The target was a DUF3293 domain-containing protein from Alcaligenaceae.

Target sequence: MSSCCAPHCCSCHEPLPRRLMRVSAMIDARLLQAYRETDYVVIPGMASGVDGRFTLRIGVASPLLANLYRRHNAVCAAFVTAFNPHSRRVTAACNQAAQARLRAWMRRRGYTCLEGVGRHPSGAWPGEPSLLVLAMPRAVAQQVARDYGQNAIVWCDRDAVPRLVFADEA

Starting binder sequence: DKILEAIKYFIEQLKIGGANKLYEILDEVSEKYPDVKEPIEKIVRKGLSSPIFIYVALKLMVKELEKE

A model of the two together, with the target as the first chain:
Amino acid sequence: MSSCCAPHCCSCHEPLPRRLMRVSAMIDARLLQAYRETDYVVIPGMASGVDGRFTLRIGVASPLLANLYRRHNAVCAAFVTAFNPHSRRVTAACNQAAQARLRAWMRRRGYTCLEGVGRHPSGAWPGEPSLLVLAMPRAVAQQVARDYGQNAIVWCDRDAVPRLVFADEA
Amino acid sequence: DKILEAIKYFIEQLKIGGANKLYEILDEVSEKYPDVKEPIEKIVRKGLSSPIFIYVALKLMVKELEKE
Repeated sequence: MSSCCAPHCCSCHEPLPRRLMRVSAMIDARLLQAYRETDYVVIPGMASGVDGRFTLRIGVASPLLANLYRRHNAVCAAFVTAFNPHSRRVTAACNQAAQARLRAWMRRRGYTCLEGVGRHPSGAWPGEPSLLVLAMPRAVAQQVARDYGQNAIVWCDRDAVPRLVFADEA
Repeated sequence: DKILEAIKYFIEQLKIGGANKLYEILDEVSEKYPDVKEPIEKIVRKGLSSPIFIYVALKLMVKELEKE
């Protein structure tokens, strides 16, 4: 029994149900690509000892992050955000309050945090406030992602190469 | 192509309305294009409701779909 109903469905035209399945299947890859194309900008404070802002990119070693590791005696880092953590509508004020709570939570646990912003090079939007958190182990970063409703976070091992890490990754 | 049309409409509404109107725009797109709303809702869900990643992913999807 044929899975196709009509000749045009098999040659030049795609029936809507198969079209929807294929579009649905590309969502993960396109979101992953969006993460990889994002600039993860770190905005060091003057006390950090690193001049100016610098950018992390998925898969690209960062000498400036490696310098931060040495200055702070750290061996890893996580780039995280509290923005848009819920299925409900979130105002700018709610996002700012959530980010402030995340920052306070990190400080209470003794993490060194630097301000950051995730943005796309196209400049379409002003970017998403974030934090670079030094010395956060991978498992802790994954728990933060789960707690804040994030599928993934950016985590950097000793090699200072940012990697996309999924919250439910074993 | 209804899904391509819906994605382009979503992109345009996000440009006009901005990040703070993500869910209002999602509701509008879902109402206007009910036959193709599931993948549109899925993008928002999987993008962790982050408008920048959703916007970029939608643009990348249009590029890919238009090659076909």

All structures were predicted, and every binding outcome was computed from their interfaces rather than measured.

The binder swap I3Y was expected to give a much weaker binder than the starting design, which served as the initial reference. I3, in the binder's first helix, had rested against target R19 and V23. The variant could not be placed reliably on the target, possibly because an aromatic ring was too bulky for the space that isoleucine had filled.

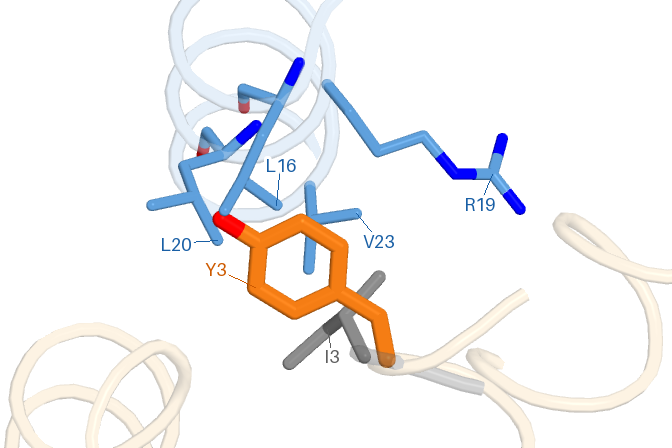
I3Y laid onto the earlier pose near target L16, R19, L20 and V23, with the old side chain gray, the new one orange and target residues blue. These views use one predicted model apiece and draw its polar contacts as dashes; the text follows the consensus of the predictions, so the two can differ.

D1N+L14M+L48H was predicted to weaken binding. In the reference, binder D1 formed a salt bridge with target R19, while L14 and L48 lay against target W125 and N151, respectively. Asparagine removed the side-chain charge behind that bridge, but with no dependable model of the complex, the loss could not be assigned to any one swap.

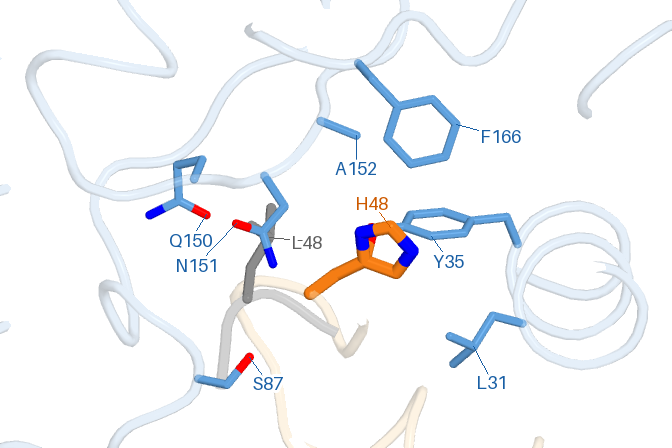
L48H with target residues including L31, Y35, Q150 and N151.

With L14G+V36Y+S49N, a much weaker binder was expected. Glycine removed the side chain that had met target W125, and tyrosine enlarged a loop residue seated against target L16 and L20. Binder S49 had only grazed target N84 and H86. Lost packing or crowding could have contributed, although the variant's position on the target was uncertain.

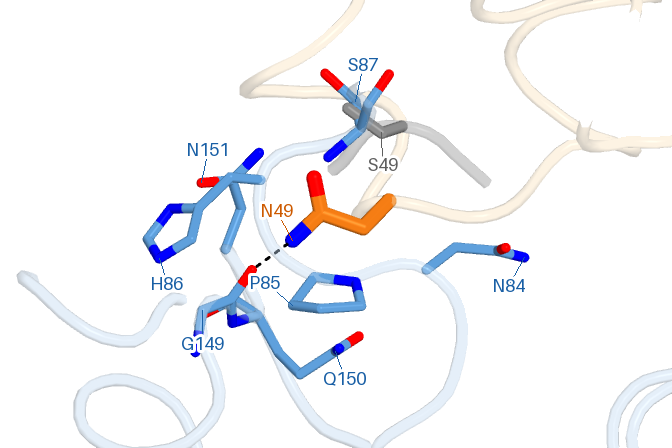
S49N with target residues including N84, P85, H86 and N151.

E24Q+L65I+E68Q was also expected to be a far weaker binder. Binder E68 had formed salt bridges with target R19 and R22, L65 had covered target V23 and M26, and E24 had scarcely reached target R89. No trustworthy arrangement emerged. Neutralizing the carboxylate beside the arginines was a plausible cause, as was introducing a β-branched side chain into the binder's fourth helix.

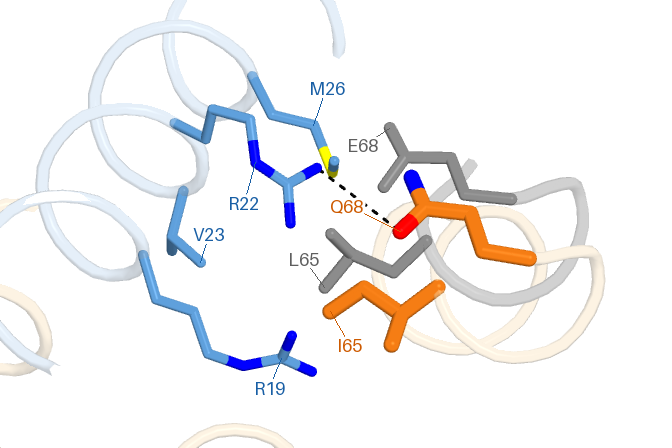
L65I+E68Q beside target R19, R22, V23 and M26.

I52F was expected to make a stronger binder and became the reference. Near the start of the binder's fourth helix, isoleucine had contacted target R119, H120 and W125. Phenylalanine kept these partners and also reached target T38 and G118, suggesting that the larger ring filled the site more completely. Elsewhere, binder L60 gained contact with target A34, while binder Y23 lost its backbone hydrogen bond to target R89 and binder P51 its packing against target W125.

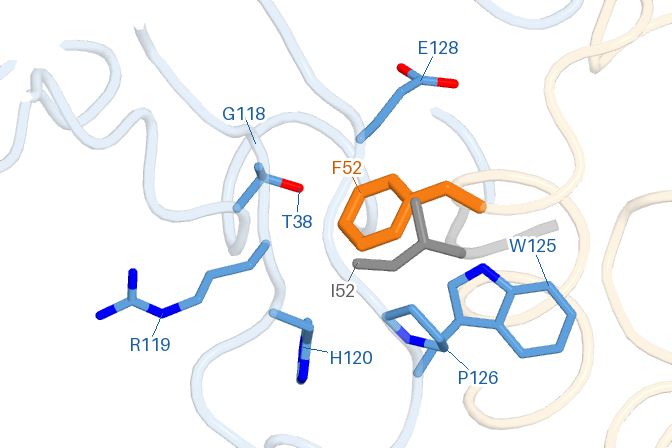
I52F with target residues including T38, G118, R119, H120 and W125.

Relative to this reference, D1N+V56T+E68D was predicted to bind much more weakly. The swaps removed the binder side-chain charge at position 1 facing target R19, added a hydroxyl where valine had met target A34 and H120, and shortened the acid paired with target R19 and R22. Any of these might have been costly, and the complex was too uncertain to distinguish them.

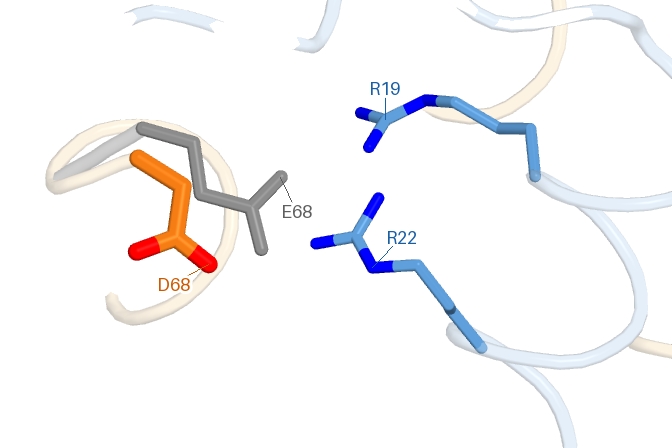
E68D laid onto the earlier pose beside target R19 and R22.

For F52K+V56F+L60I, the expectation was a much weaker binder. Lysine put a charge in place of the ring lodged among target T38, R119, H120 and W125, probably a poor match for that site. The other swaps added bulk facing target A34 and H120 and altered the branching beside target Q33 and A34. No reliable binding mode was found, so their separate effects remained unknown.

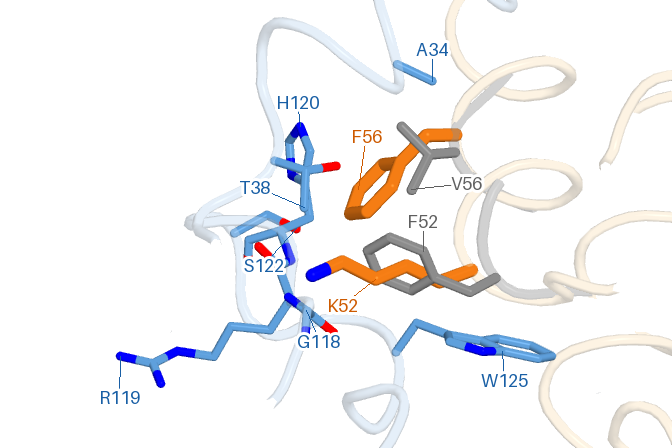
F52K+V56F laid onto the earlier pose, with target residues including A34, T38, H120 and W125.

E64D alone was expected to yield a weaker binder. Glutamate, late in the binder's fourth helix, had only brushed target M26 and R30, whereas aspartate packed against them and formed a salt bridge with R30. However, binder V36, P39 and L60 lost their respective contacts with target L16, V23 and A34. The local gain may have come at the expense of packing elsewhere.

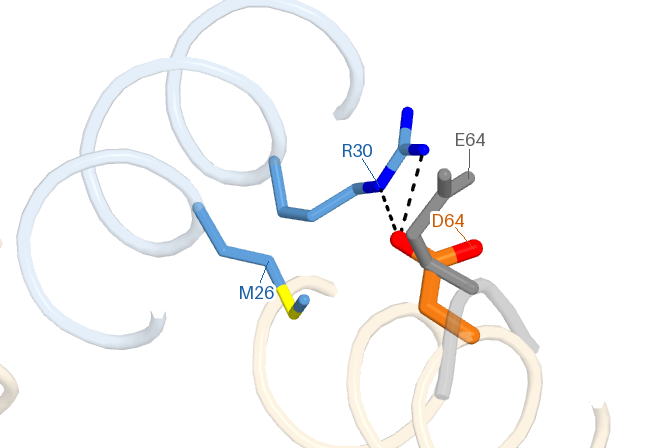
E64D beside target M26 and R30.

G47A+F53L+L65A brought a large drop in predicted binding. Binder F53 had lain across target A34, Y35 and T38, and L65 against target V23 and M26, while G47 had hardly met target L31. Shrinking the hydrophobic side chains at opposite ends of the fourth helix probably cost buried surface, though the variant's contacts could not be established.

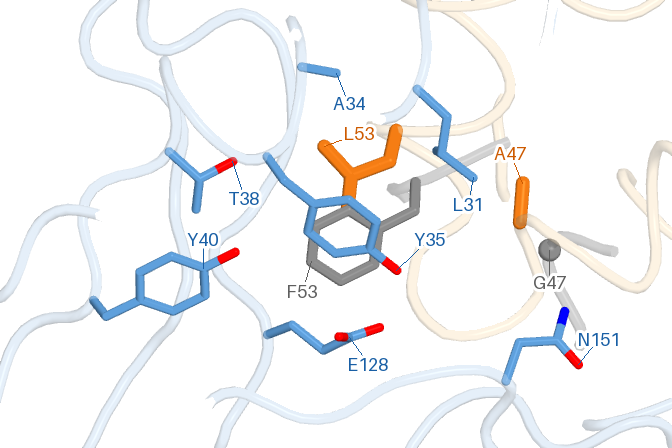
F53L+G47A with target residues including L31, A34, Y35 and T38.

I3E+L48T+M61D was expected to be a much weaker binder. Binder I3 had contacted target R19, L20 and V23, M61 had sat among target V23, M26, I27 and R30, and L48 had met target H86 and N151. The model gave no convincing placement. Despite the nearby arginines, carboxylates were probably ill suited to the largely hydrophobic surface facing binder positions 3 and 61.

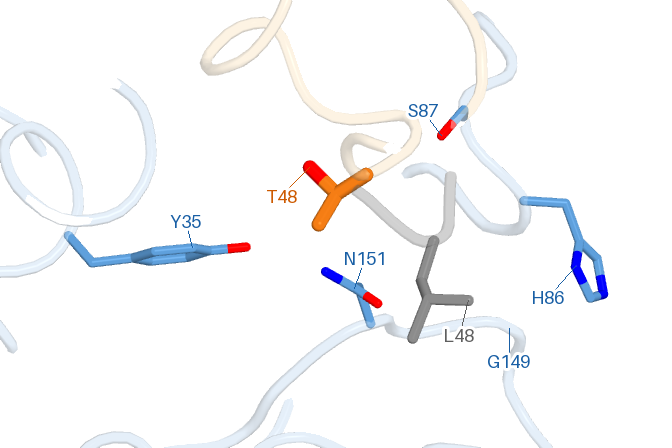
L48T beside target Y35, H86, S87, G149 and N151.

A19V+L48G+F52M was expected to be a stronger binder, and all three swaps were carried forward. Valine turned a marginal loop contact with target W125 into packing. Methionine gave up target T38 but packed against target E128 and made a backbone hydrogen bond to it. Glycine shed leucine's contacts with target H86 and N151, yet nearby binder K46 gained a backbone hydrogen bond to N151, and binder S49 and P51 settled against target P85 and W125. Although some packing was lost elsewhere, a more flexible loop may have fitted better; no swap could be credited individually.

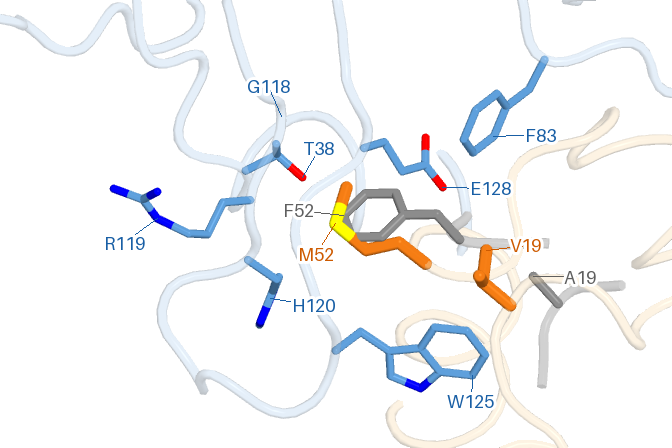
F52M+A19V with target residues including R119, H120, W125 and E128.

A far weaker binder was predicted for K42E+M52F+L60K. Binder K60 gained a salt bridge with target E37, but F52 retained only target R119 and H120, and binder V36 and P51 parted from target L20 and W125. Binder E42, in the third helix, still hydrogen-bonded to target S24, though no longer to its backbone. Since phenylalanine had helped earlier, the charge reversal near target D28 was a reasonable but unproven suspect.

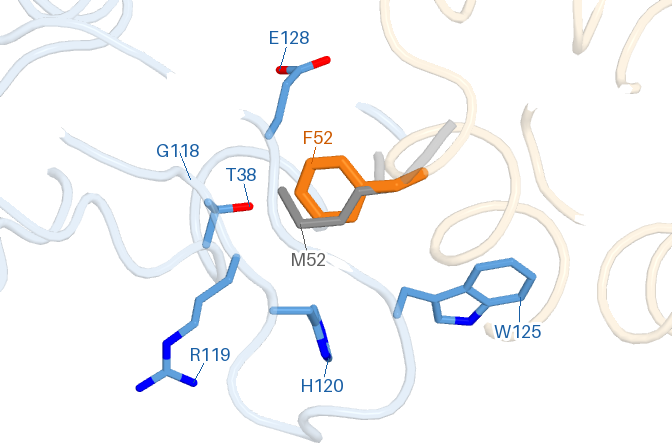
M52F beside target T38, G118, R119, H120, W125 and E128.

M52F+Y55F+A57L was expected to bind more strongly and replaced the reference. Here binder F52 kept all of methionine's packing partners and added target T38, although the backbone hydrogen bond to target E128 was lost. Binder F55 met target A124 and W125 as tyrosine had, and L57 offered more hydrophobic surface than alanine to target R30 and L31. Binder K42 also gained a salt bridge with target D28. Fuller packing along the fourth helix may have explained the combined gain.

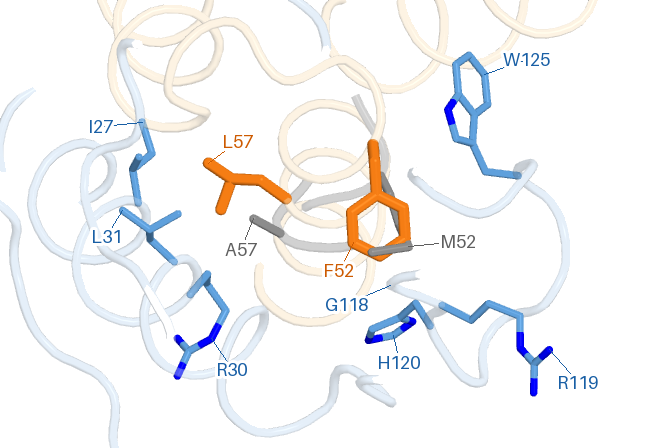
M52F+A57L with target residues including R30, L31, H120 and W125.

E38Q+V56I+E64D left expected binding about the same, and the reference was retained. Neither side chain at binder position 38 made a lasting target contact. Binder I56 met target A34 and H120 just as valine had, and D64 preserved the packing against target M26 and R30 and the R30 salt bridge that E64 made in this reference. These conserved contacts were consistent with the outcome.

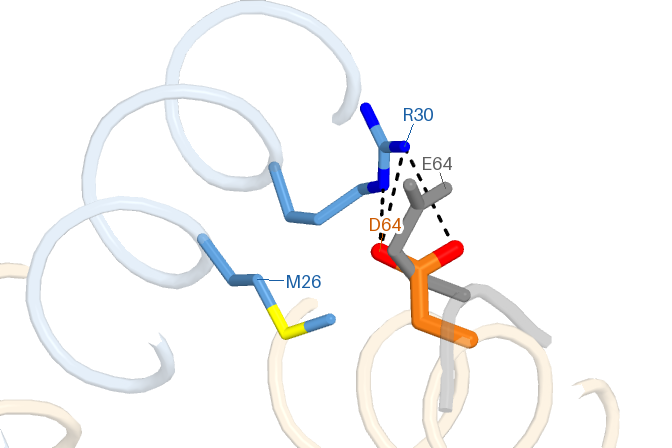
E64D with target M26 and R30.

N20E+P51A+L60K was expected to be a weaker binder. Binder K60 again paired with target E37 while keeping leucine's packing partners. However, the loop swap at binder position 20 lost contact with target T91, and replacing proline at the start of the fourth helix lost target V90. Binder K46 also left target L31. These losses, or the removal of proline's rigidity, may have outweighed the salt bridge.

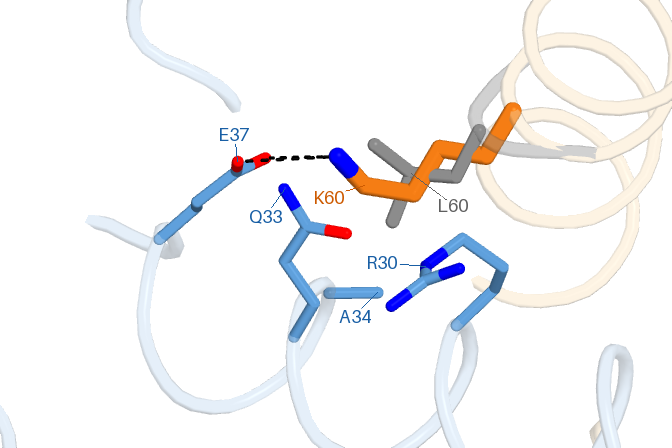
L60K beside target R30, Q33, A34 and E37.

With V19A+V56I+L60K, a stronger binder was expected, and this design became the reference. Binder A19 only skimmed target W125, where valine had packed, and I56 kept target A34 and H120. Lysine appeared to suit binder position 60, since its aliphatic stem could lie along target R30, Q33 and A34 while its amine paired with target E37. Its contribution was not isolated, however, and the same bridge had appeared in designs predicted to be weaker.

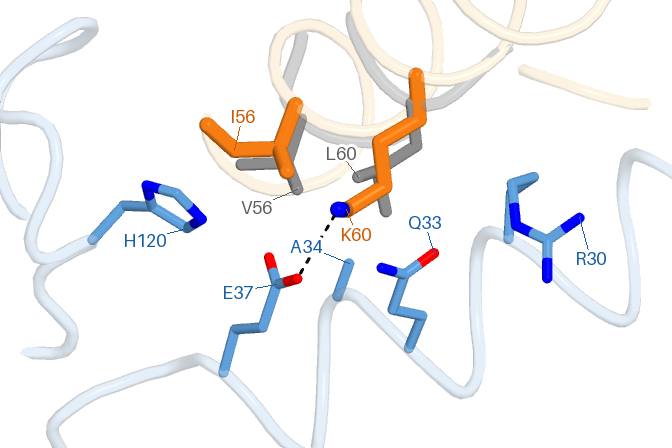
L60K+V56I beside target R30, Q33, A34, E37 and H120.

N20E+D35E+M61L was expected to be a comparable binder and was not adopted. Binder L61 contacted target M26, I27 and R30 as methionine had, suggesting that either hydrophobic side chain could serve. Binder E20 kept target T91 this time, and E35 reached target L16 more fully, without a clear net benefit.

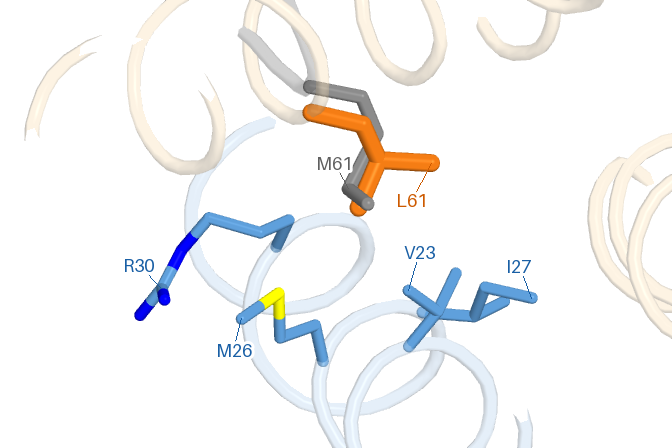
M61L beside target V23, M26, I27 and R30.

L14M+G48R+E68S was predicted to give a much weaker binder. Binder M14 still met target W125, but S68 abandoned the salt bridges with target R19 and R22. Binder R48 lay against target N151 in place of glycine's backbone hydrogen bond to target Q150, and binder P51 and F52 lost target F83 and E128, respectively. Both the missing charge and a disturbed loop could have contributed.

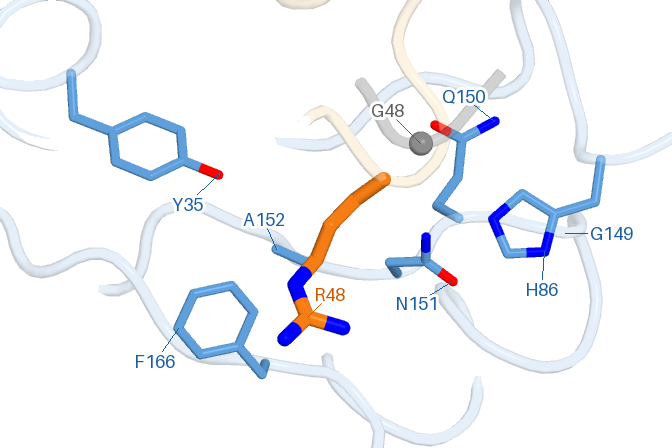
G48R with target residues including H86, G149, Q150 and N151.

The best design overall carried L48G+I52F+Y55F+V56I+A57L+L60K. Its interface was modelled with confidence, and it was expected to be a much stronger binder than the starting design.

Final binder sequence: DKILEAIKYFIEQLKIGGANKLYEILDEVSEKYPDVKEPIEKIVRKGGSSPFFIFILLKKMVKELEKE

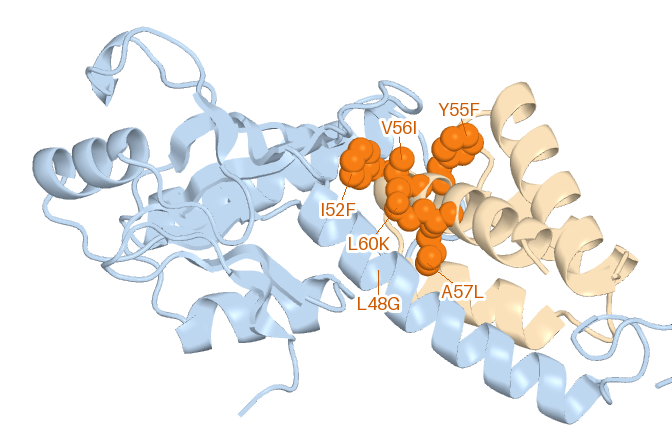
The whole final complex, with the target pale blue, the binder pale orange and side chains that differ from the start as orange spheres.

The predictions favored a binder whose fourth helix presented a broad hydrophobic face. Aromatic F52 sat among target T38, G118, R119, H120, W125 and E128, flanked by binder F53 against target Y35 and binder F55 against target W125. Methionine was also accommodated at binder position 52. Binder I56, L57, M61 and L65 continued this face along the target helix residues from A34 to M26, with leucine tolerated at 61. The preceding binder loop fared best with glycine at 48, followed by proline at 51.

Around this core, the predictions favored complementary charges: binder K42 and K46 at target D28, K60 at target E37, E64 at target R30, D1 at target R19, and E68 at target R19 and R22. They disfavored tyrosine in place of binder I3 and gave no advantage to aspartate at 64. Other changes to avoid, on the evidence of combined swaps only, were charges at binder positions 3, 52 or 61, an acid at 42, smaller side chains at 53 and 65, and replacement of D1 or E68. An added salt bridge did not ensure stronger predicted binding when packing was lost elsewhere.